# Mutating a minibinder against a coral GST C-terminal domain-containing protein

The surface this binder covers is mostly helical, with a stretch of strand and loop at one edge. It mixes aromatic and aliphatic patches with acidic and basic side chains, and belongs to a GST C-terminal domain-containing protein from Scleractinia, the stony corals. All structures and binding effects described here are predicted rather than measured.

Target sequence: MAAVLAVNGCAEVENLLQFCNISKERIRVEEQKEFTSPKEPTLTFSSGETVTGMRTVGAYLFRISPRKLLGGSALERALVDQWMEYCQSHLESSLQDGTLIKGELRYLDKSLSRTVYLVGCQLTLADIMLYYALHPLMLELSVQEKEQFINLSRWFNQVQYYPGVRQYLPEVSFLRNMLYS

Starting binder, 71 residues: HHHHDNEEEIEELEEELEELLEERAEVWDELFDRLESGDSSDKEENQELLEEIHRLEKRIMEVTRKIIELQ

Structure prediction before any mutation:
Amino acid sequence: MAAVLAVNGCAEVENLLQFCNISKERIRVEEQKEFTSPKEPTLTFSSGETVTGMRTVGAYLFRISPRKLLGGSALERALVDQWMEYCQSHLESSLQDGTLIKGELRYLDKSLSRTVYLVGCQLTLADIMLYYALHPLMLELSVQEKEQFINLSRWFNQVQYYPGVRQYLPEVSFLRNMLYS
Amino acid sequence: HHHHDNEEEIEELEEELEELLEERAEVWDELFDRLESGDSSDKEENQELLEEIHRLEKRIMEVTRKIIELQ
Repeated sequence: MAAVLAVNGCAEVENLLQFCNISKERIRVEEQKEFTSPKEPTLTFSSGETVTGMRTVGAYLFRISPRKLLGGSALERALVDQWMEYCQSHLESSLQDGTLIKGELRYLDKSLSRTVYLVGCQLTLADIMLYYALHPLMLELSVQEKEQFINLSRWFNQVQYYPGVRQYLPEVSFLRNMLYS
Repeated sequence: HHHHDNEEEIEELEEELEELLEERAEVWDELFDRLESGDSSDKEENQELLEEIHRLEKRIMEVTRKIIELQ
């Protein structure tokens, strides 16, 4: 029987559900209503039991997902987990505070200076989750800010054109010389 | 330049990491099986499983850090 997902304004979980291609027979998305509640997803099992929060809800979605969770070696899989925790514990809180976000963008930009993706040379769940979390911010960044964070910009552009990732989200534009440098 | 000196230690740590990841997956599986079946009336047991996951995640992070430092 299907578990019921209440998105509660957490756009990341909706995008993740679509990316993972999880059957509607396993997960049914609850019709959204106007809420004043926090932006944390809630998953209700047919038993009546519930779990709340992106970490636990995400763990369940990944467990039942038919799409492979990328990460080859144990080290790579552990690094993906660390990026997921970073996204949930540091990045999301900093996105709510404009003075803190520049530090996180610098951290991400430096982390991407020597790799194609966050964990090596293959797309992983880390890239997917951070792409969705960062998309509203990247859409609003100025040309000067995108040039300041050139590795982040290159990475974001790479991820947005990966098949199945961007879906219905608007493209974020980057200057050509930034992508070729 | 001590890459050969660390290779065996890295291999041992990678084996431990694989075991930790597998153990964490088993604890997640038990938790979700209990939630799906409704055999989760004992909230203390569910909390204990979550605490074990947190302990495993801390150890996973520690082992990962050691591997990175040895490389």

The binder's first helix makes most of the initial contacts, placing Leu17 and Leu21 near target Ala74, and Trp28, Phe32 and Leu35 across the region around target Phe45 and Thr56. Its second helix reaches target Arg55 and Leu75. Each mutant is made from the running best, initially this design, and compared with it.

## I60R

Problem: Is I60R a gain or a loss for binding, in your view?

Solution: A predicted gain, and I60R is carried forward. On the binder's second helix, Ile60 only grazes target Ala78. Arg60 rests against target Ala78 and Asp81 and forms salt bridges with Asp81 and Glu85. A long, positive side chain seems to suit this acidic patch, although binder Glu57 now lies near the same negative charges.

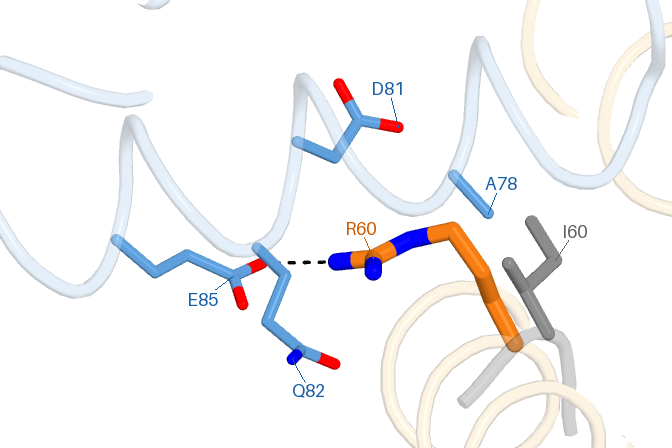
I60R beside target Ala78, Asp81, Gln82 and Glu85, with the old side chain gray, the new one orange and target residues blue. Dashes in these pictures mark polar contacts in a single prediction; some don't hold up in repeat predictions, and the text doesn't count them.

## R24H

Problem: Evaluate the effect of R24H on affinity.

Solution: Predicted affinity shows no discernible change, so the running best stands. On the first helix, Arg24 forms a salt bridge with target Asp81, whereas histidine only brushes Asp81 and Glu85. The bridge may be dispensable, or offset by new packing elsewhere, such as binder Leu21 against target Ala78.

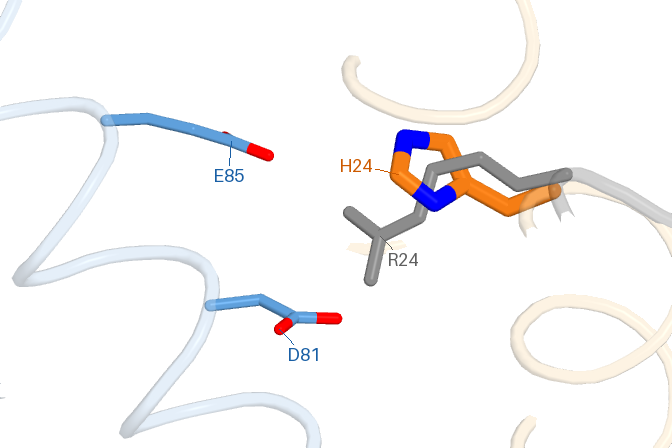
R24H with target Asp81 and Glu85.

## L21V, L35F and E36S

Problem: If the running best acquires L21V, L35F and E36S, which way does binding move?

Solution: Sharply downward, by prediction. In the running best, Leu21 lies against target Ala74 and Arg77, and Leu35 against target Phe45, Glu49 and Val51. Binder Glu36 pairs with target Arg26 and Arg63 and hydrogen-bonds to Tyr60. The mutant cannot be placed reliably, so its contacts are unknown. Shortening one leucine and enlarging another may spoil the fit, but no mutation can be blamed individually.

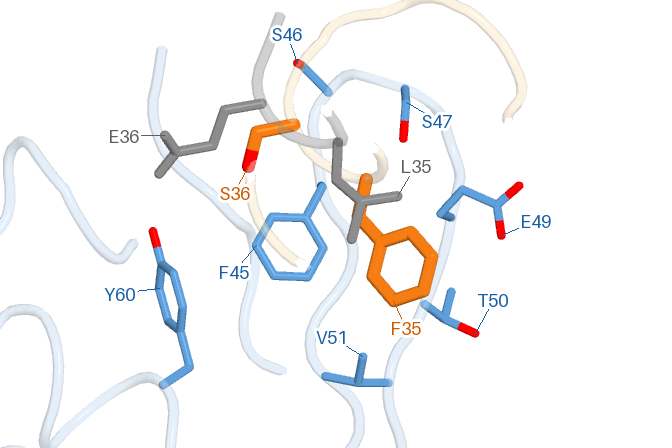
L35F and E36S with target residues including Phe45, Glu49, Val51 and Tyr60.

## L17Q and E36R

Problem: Say plainly whether L17Q with E36R helps or harms binding.

Solution: The pair harms predicted binding severely, and no trustworthy bound arrangement emerges. Glutamine puts a polar group where Leu17 meets nonpolar target Ala74, Leu75 and Ala78. Arginine reverses the charge that pairs with target Arg26 and Arg63. Either change could contribute.

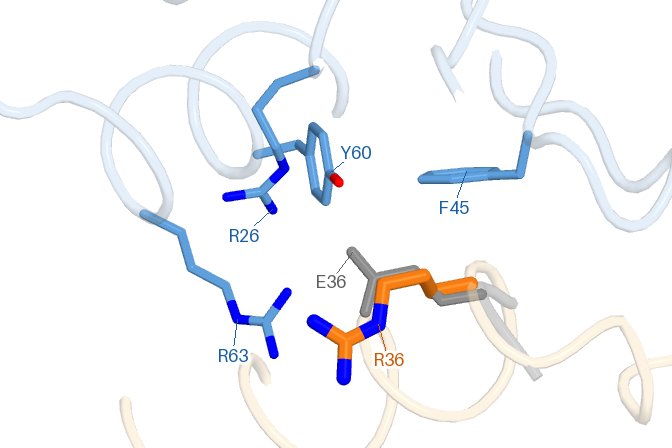
E36R, laid onto the earlier design's pose, with target Arg26, Phe45, Tyr60 and Arg63.

## H54D and E57S

Problem: Would you call H54D with E57S a gain or a loss?

Solution: A computed gain, and both second-helix mutations join the running best. His54 hardly reaches target Arg55, while Asp54 forms a salt bridge with it. Ser57 removes a negative charge beside target Asp81 and Glu85 and hydrogen-bonds to the latter. Binder Arg60 also gains a hydrogen bond to target Gln82, and binder Arg24 a bridge to target Glu85. Better charge matching is a plausible reason, though neither mutation is tested alone.

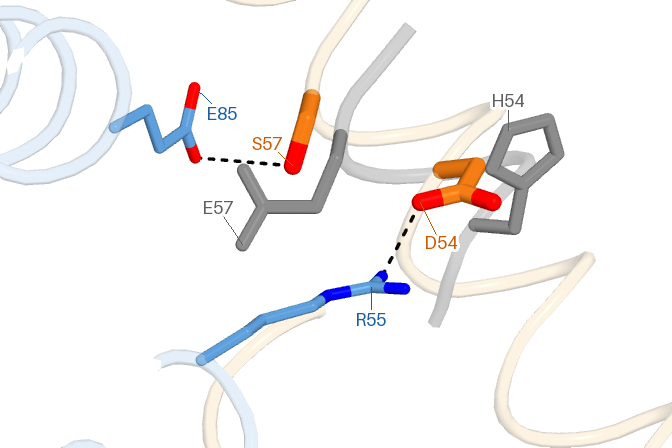
H54D and E57S with target Arg55 and Glu85.

## R24K, A25G and T64V

Problem: Evaluate the combined effect of R24K, A25G and T64V on affinity.

Solution: Modelled affinity increases, and all three are kept. Lys24 preserves arginine's bridges to target Asp81 and Glu85, and position 25 has no lasting contact before or after. On the second helix, Val64 retains threonine's packing against target Leu75 and Gln82, but loses the Leu79 contact and the hydrogen bond to Gln82. Elsewhere, binder Leu50 gains a backbone hydrogen bond with target Arg55. Valine may suit its leucine neighbour better, but the contacts do not single out a cause.

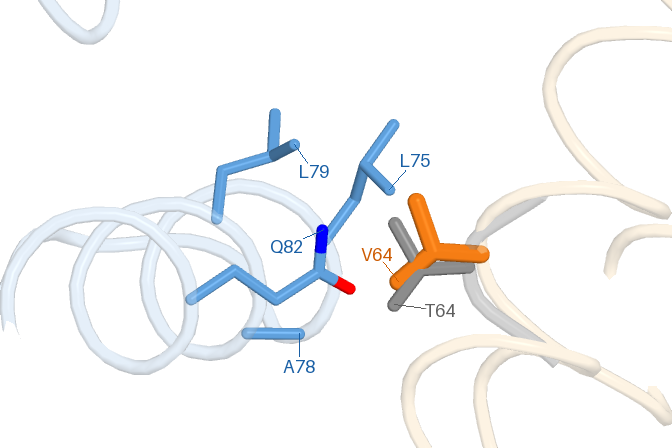
T64V with target Leu75, Ala78, Leu79 and Gln82.

## F32Y and E36P

Problem: Suppose the running best takes on F32Y and E36P. Where does binding go?

Solution: Far downward, in the prediction. Phe32 nestles among target Phe45, Thr56, Ala59, Tyr60 and Arg63, and tyrosine keeps only the last two. Pro36 still touches target Phe45 but loses glutamate's hydrogen bond to Tyr60. The added hydroxyl may fit this pocket poorly, and proline may distort the first helix. Their effects are not separated.

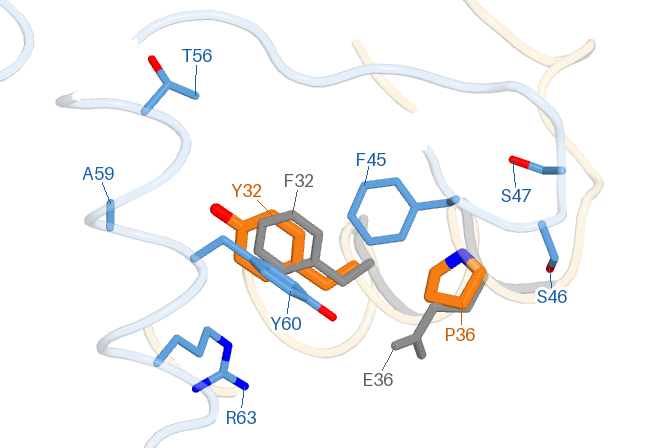
F32Y and E36P with target residues including Phe45, Thr56, Ala59, Tyr60 and Arg63.

## E18D and S37H

Problem: Do E18D and S37H help or harm binding?

Solution: Neither, really, as computed, so they are not kept. The shorter Asp18 maintains the salt bridge to target Arg77, suggesting that either acid serves. Position 37 only skims target Ser47 as serine or histidine.

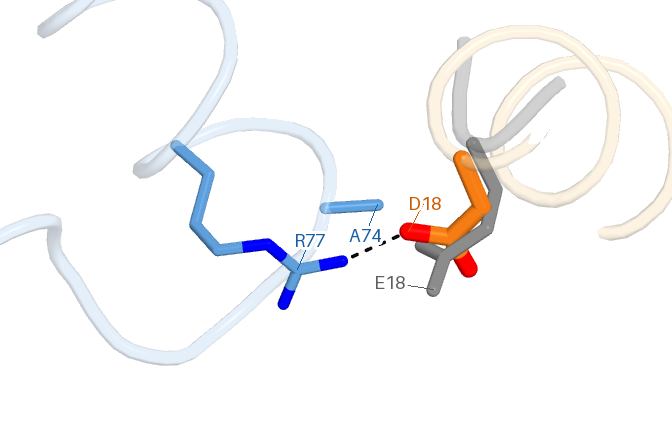
E18D with target Ala74 and Arg77.

## E36K and Q71M

Problem: Is E36K with Q71M a gain or a loss?

Solution: Seemingly a wash for predicted binding, and the running best stays. Lys36 loses the hydrogen bond to target Tyr60 but remains against Phe45. At the binder's tip, methionine makes as little contact with target Leu75 as glutamine does.

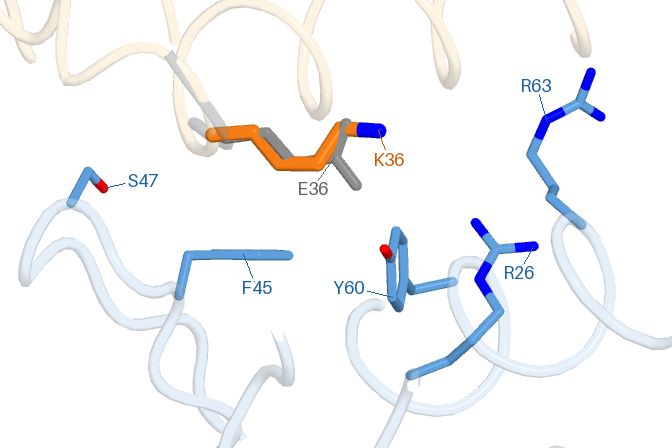
E36K with target Arg26, Phe45, Ser47, Tyr60 and Arg63.

## E12R and S37E

Problem: Assess what E12R and S37E do to affinity.

Solution: No discernible effect is predicted, and neither is adopted. Position 12 has no stable target contact with either charge, and Glu37, like serine, only brushes target Ser47. Both first-helix sites seem too peripheral for charge to matter.

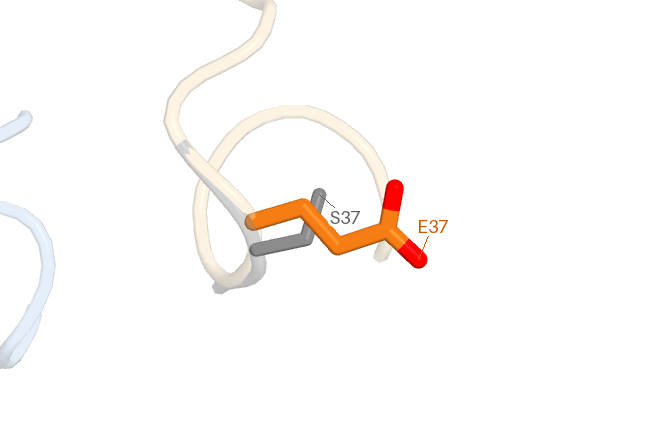
S37E, with no target residue close enough to draw.

## E18D, L50W and R60I

Problem: With E18D, L50W and R60I added, which direction does binding take?

Solution: Downward, the prediction says. Ile60 touches only target Ala78, giving up arginine's bonds to Asp81, Gln82 and Glu85. Trp50 rests on target Thr56 but loses the backbone hydrogen bond with Arg55, while binder Asp18 keeps its bridge to target Arg77. Undoing I60R, which is favorable alone, probably contributes, though L50W may too.

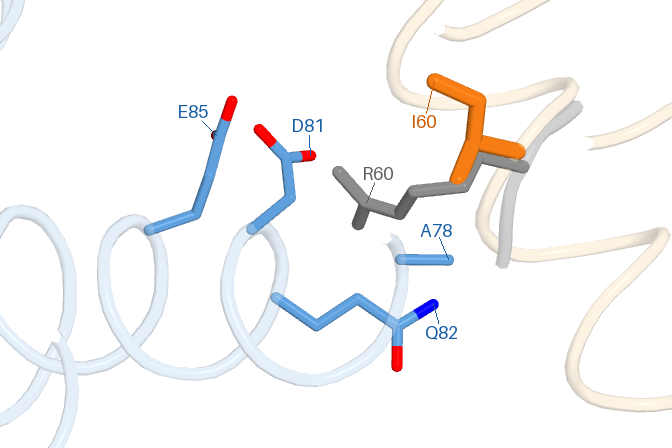
R60I with target Ala78, Asp81, Gln82 and Glu85.

## W28T, D29W and L35H

Problem: Tell me plainly whether W28T, D29W and L35H help or harm.

Solution: They do great harm to modelled binding. Thr28 loses tryptophan's hold on target Thr56 and Ala59. Trp29 trades a salt bridge with target Arg63 for packing against it and Tyr60. His35 keeps target Val51 and hydrogen-bonds to the Thr50 backbone, but leaves Phe45, Ser47 and Glu49. Binder Phe32 also loses target Phe45 and Arg63. Together, the mutations appear to dismantle a hydrophobic cluster that the new contacts cannot replace.

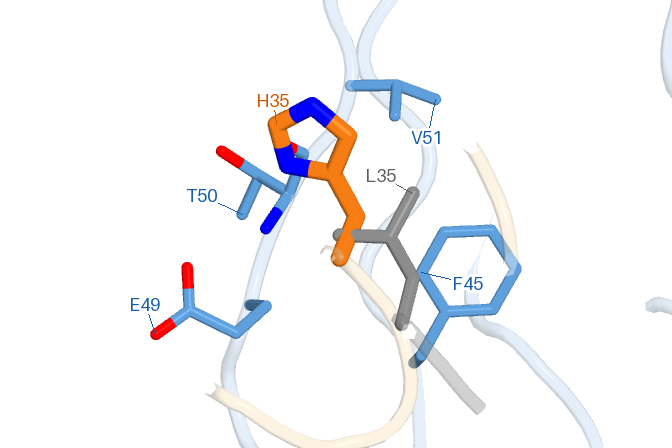
L35H with target Phe45, Glu49, Thr50 and Val51.

## E8A

Problem: Would you judge E8A a gain or a loss?

Solution: Neither, by prediction, so Glu8 stays. This site early in the first helix makes no persistent target contact as glutamate or alanine.

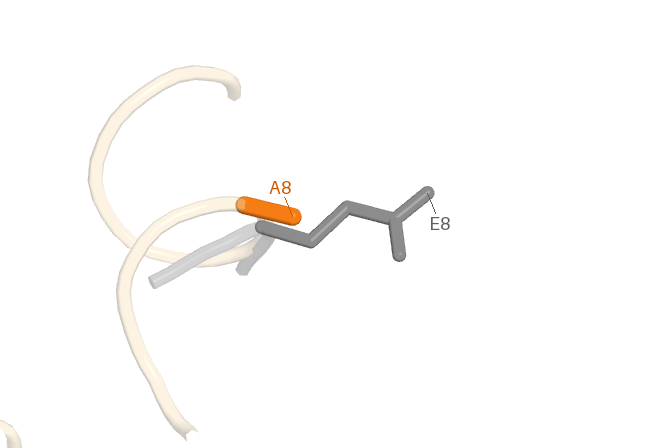
E8A, with no target residue near enough to show.

## E36K

Problem: Evaluate the effect of E36K alone on affinity.

Solution: Computed affinity is about the same, and Glu36 stays. Lysine keeps contact with target Phe45, loses the hydrogen bond to Tyr60 and approaches the like-charged Arg26. The running best apparently does not need an acid here, which cautions against blaming the earlier losses on removing Glu36 alone.

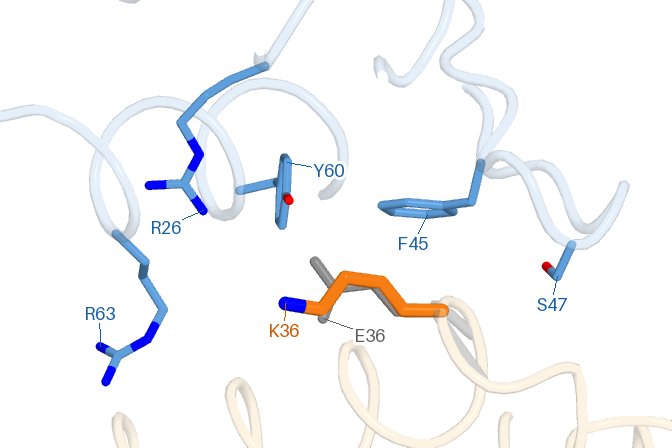
E36K among target Arg26, Phe45, Ser47, Tyr60 and Arg63.

## H3S and M61S

Problem: If the running best acquires H3S and M61S, where does binding move?

Solution: Probably nowhere; the prediction stays flat and neither is kept. Position 3 has no steady partner either way. On the second helix, Ser61 replaces methionine's packing against target Gln82 with a hydrogen bond. Binder Lys24 and Ser57 lose their bonds to target Glu85, and binder Arg60 its hydrogen bond to target Gln82.

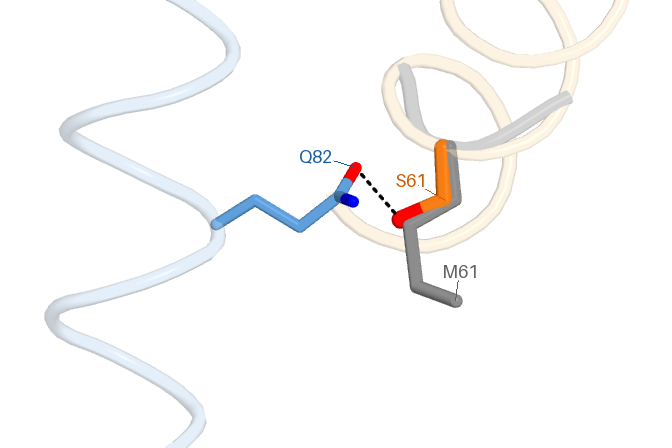
M61S with target Gln82.

## M61S

Problem: Does M61S by itself help or harm binding?

Solution: Neither, as modelled, so Met61 remains. The same exchange at target Gln82 and the same neighbouring losses recur without H3S. The new hydrogen bond may compensate, or the lost bonds may be worth little.

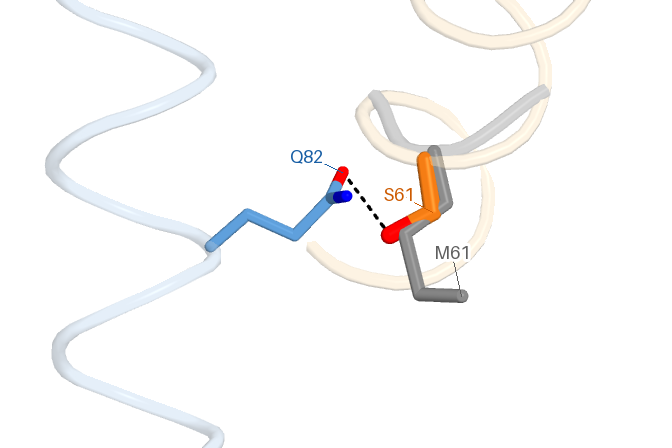
M61S beside target Gln82.

## E12R

Problem: Is E12R alone a gain or a loss?

Solution: A predicted wash, and it is not adopted. Neither side chain engages the target steadily, matching the result alongside S37E.

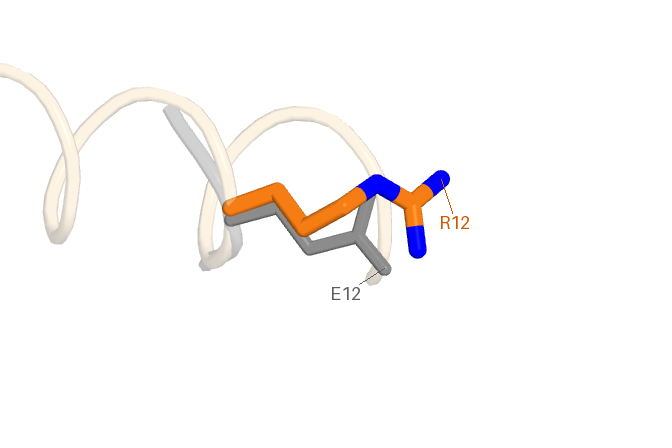
E12R, with no target residue within drawing range.

## S41N

Problem: Evaluate how S41N affects affinity.

Solution: No discernible change is expected, and Ser41 stays. From the loop between the binder's helices, both serine and asparagine make only glancing contact with target Glu49.

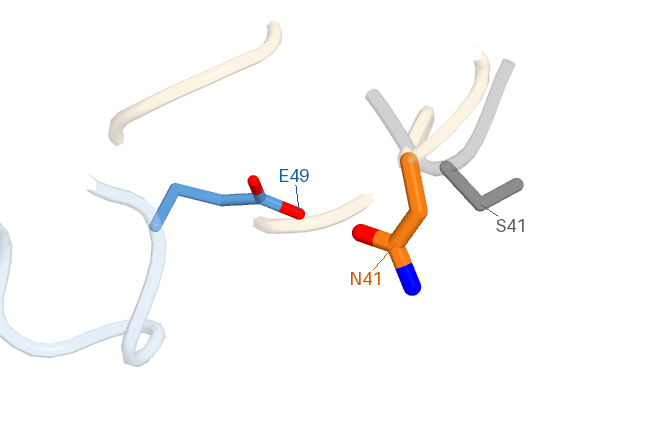
S41N with target Glu49.

## What this target wants from a binder

The overall best design carries R24K, A25G, H54D, E57S, I60R and T64V. It is predicted to bind far better than the start, with a confidently modelled interface.

Final sequence: HHHHDNEEEIEELEEELEELLEEKGEVWDELFDRLESGDSSDKEENQELLEEIDRLSKRRMEVVRKIIELQ

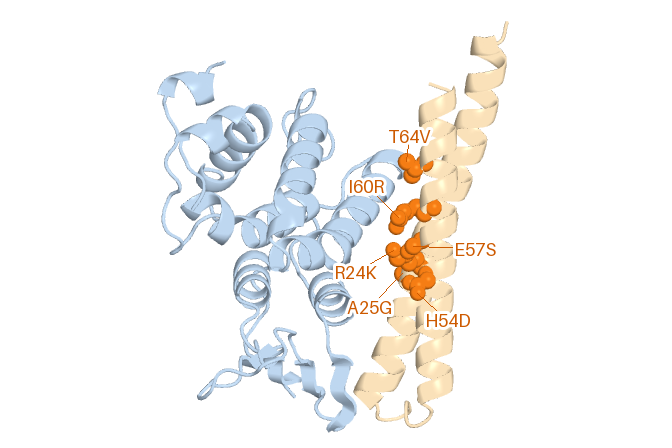
The final complex, with the target pale blue, the binder pale orange and side chains that differ from the start as orange spheres.

On the first helix, the predictions favor keeping large hydrophobic side chains: Trp28 on target Thr56 and Ala59, Phe32 against target Phe45 and Tyr60, and Leu35 on target Phe45 and Val51. Binder Leu17, Leu21, Val64 and Ile67 cover a second patch around target Leu75 and Ala78.

They also favor complementary charge. The best-isolated case is binder Arg60 facing target Asp81 and Glu85, accompanied by a positive Lys24 and a small, neutral Ser57. Acids at binder positions 18, 29 and 54 meet target Arg77, Arg63 and Arg55, respectively. The mutations tried at peripheral binder positions 3, 8, 12, 37, 41 and 71 make little difference.

The predictions argue against removing binder Arg60 and, less certainly, against an acid at 57 or a proline at 36. Every large predicted loss involves resizing or adding polarity to at least one of binder Leu17, Leu21, Trp28, Phe32 and Leu35. Those changes always come in combinations, so the evidence favors preserving these residues as a group.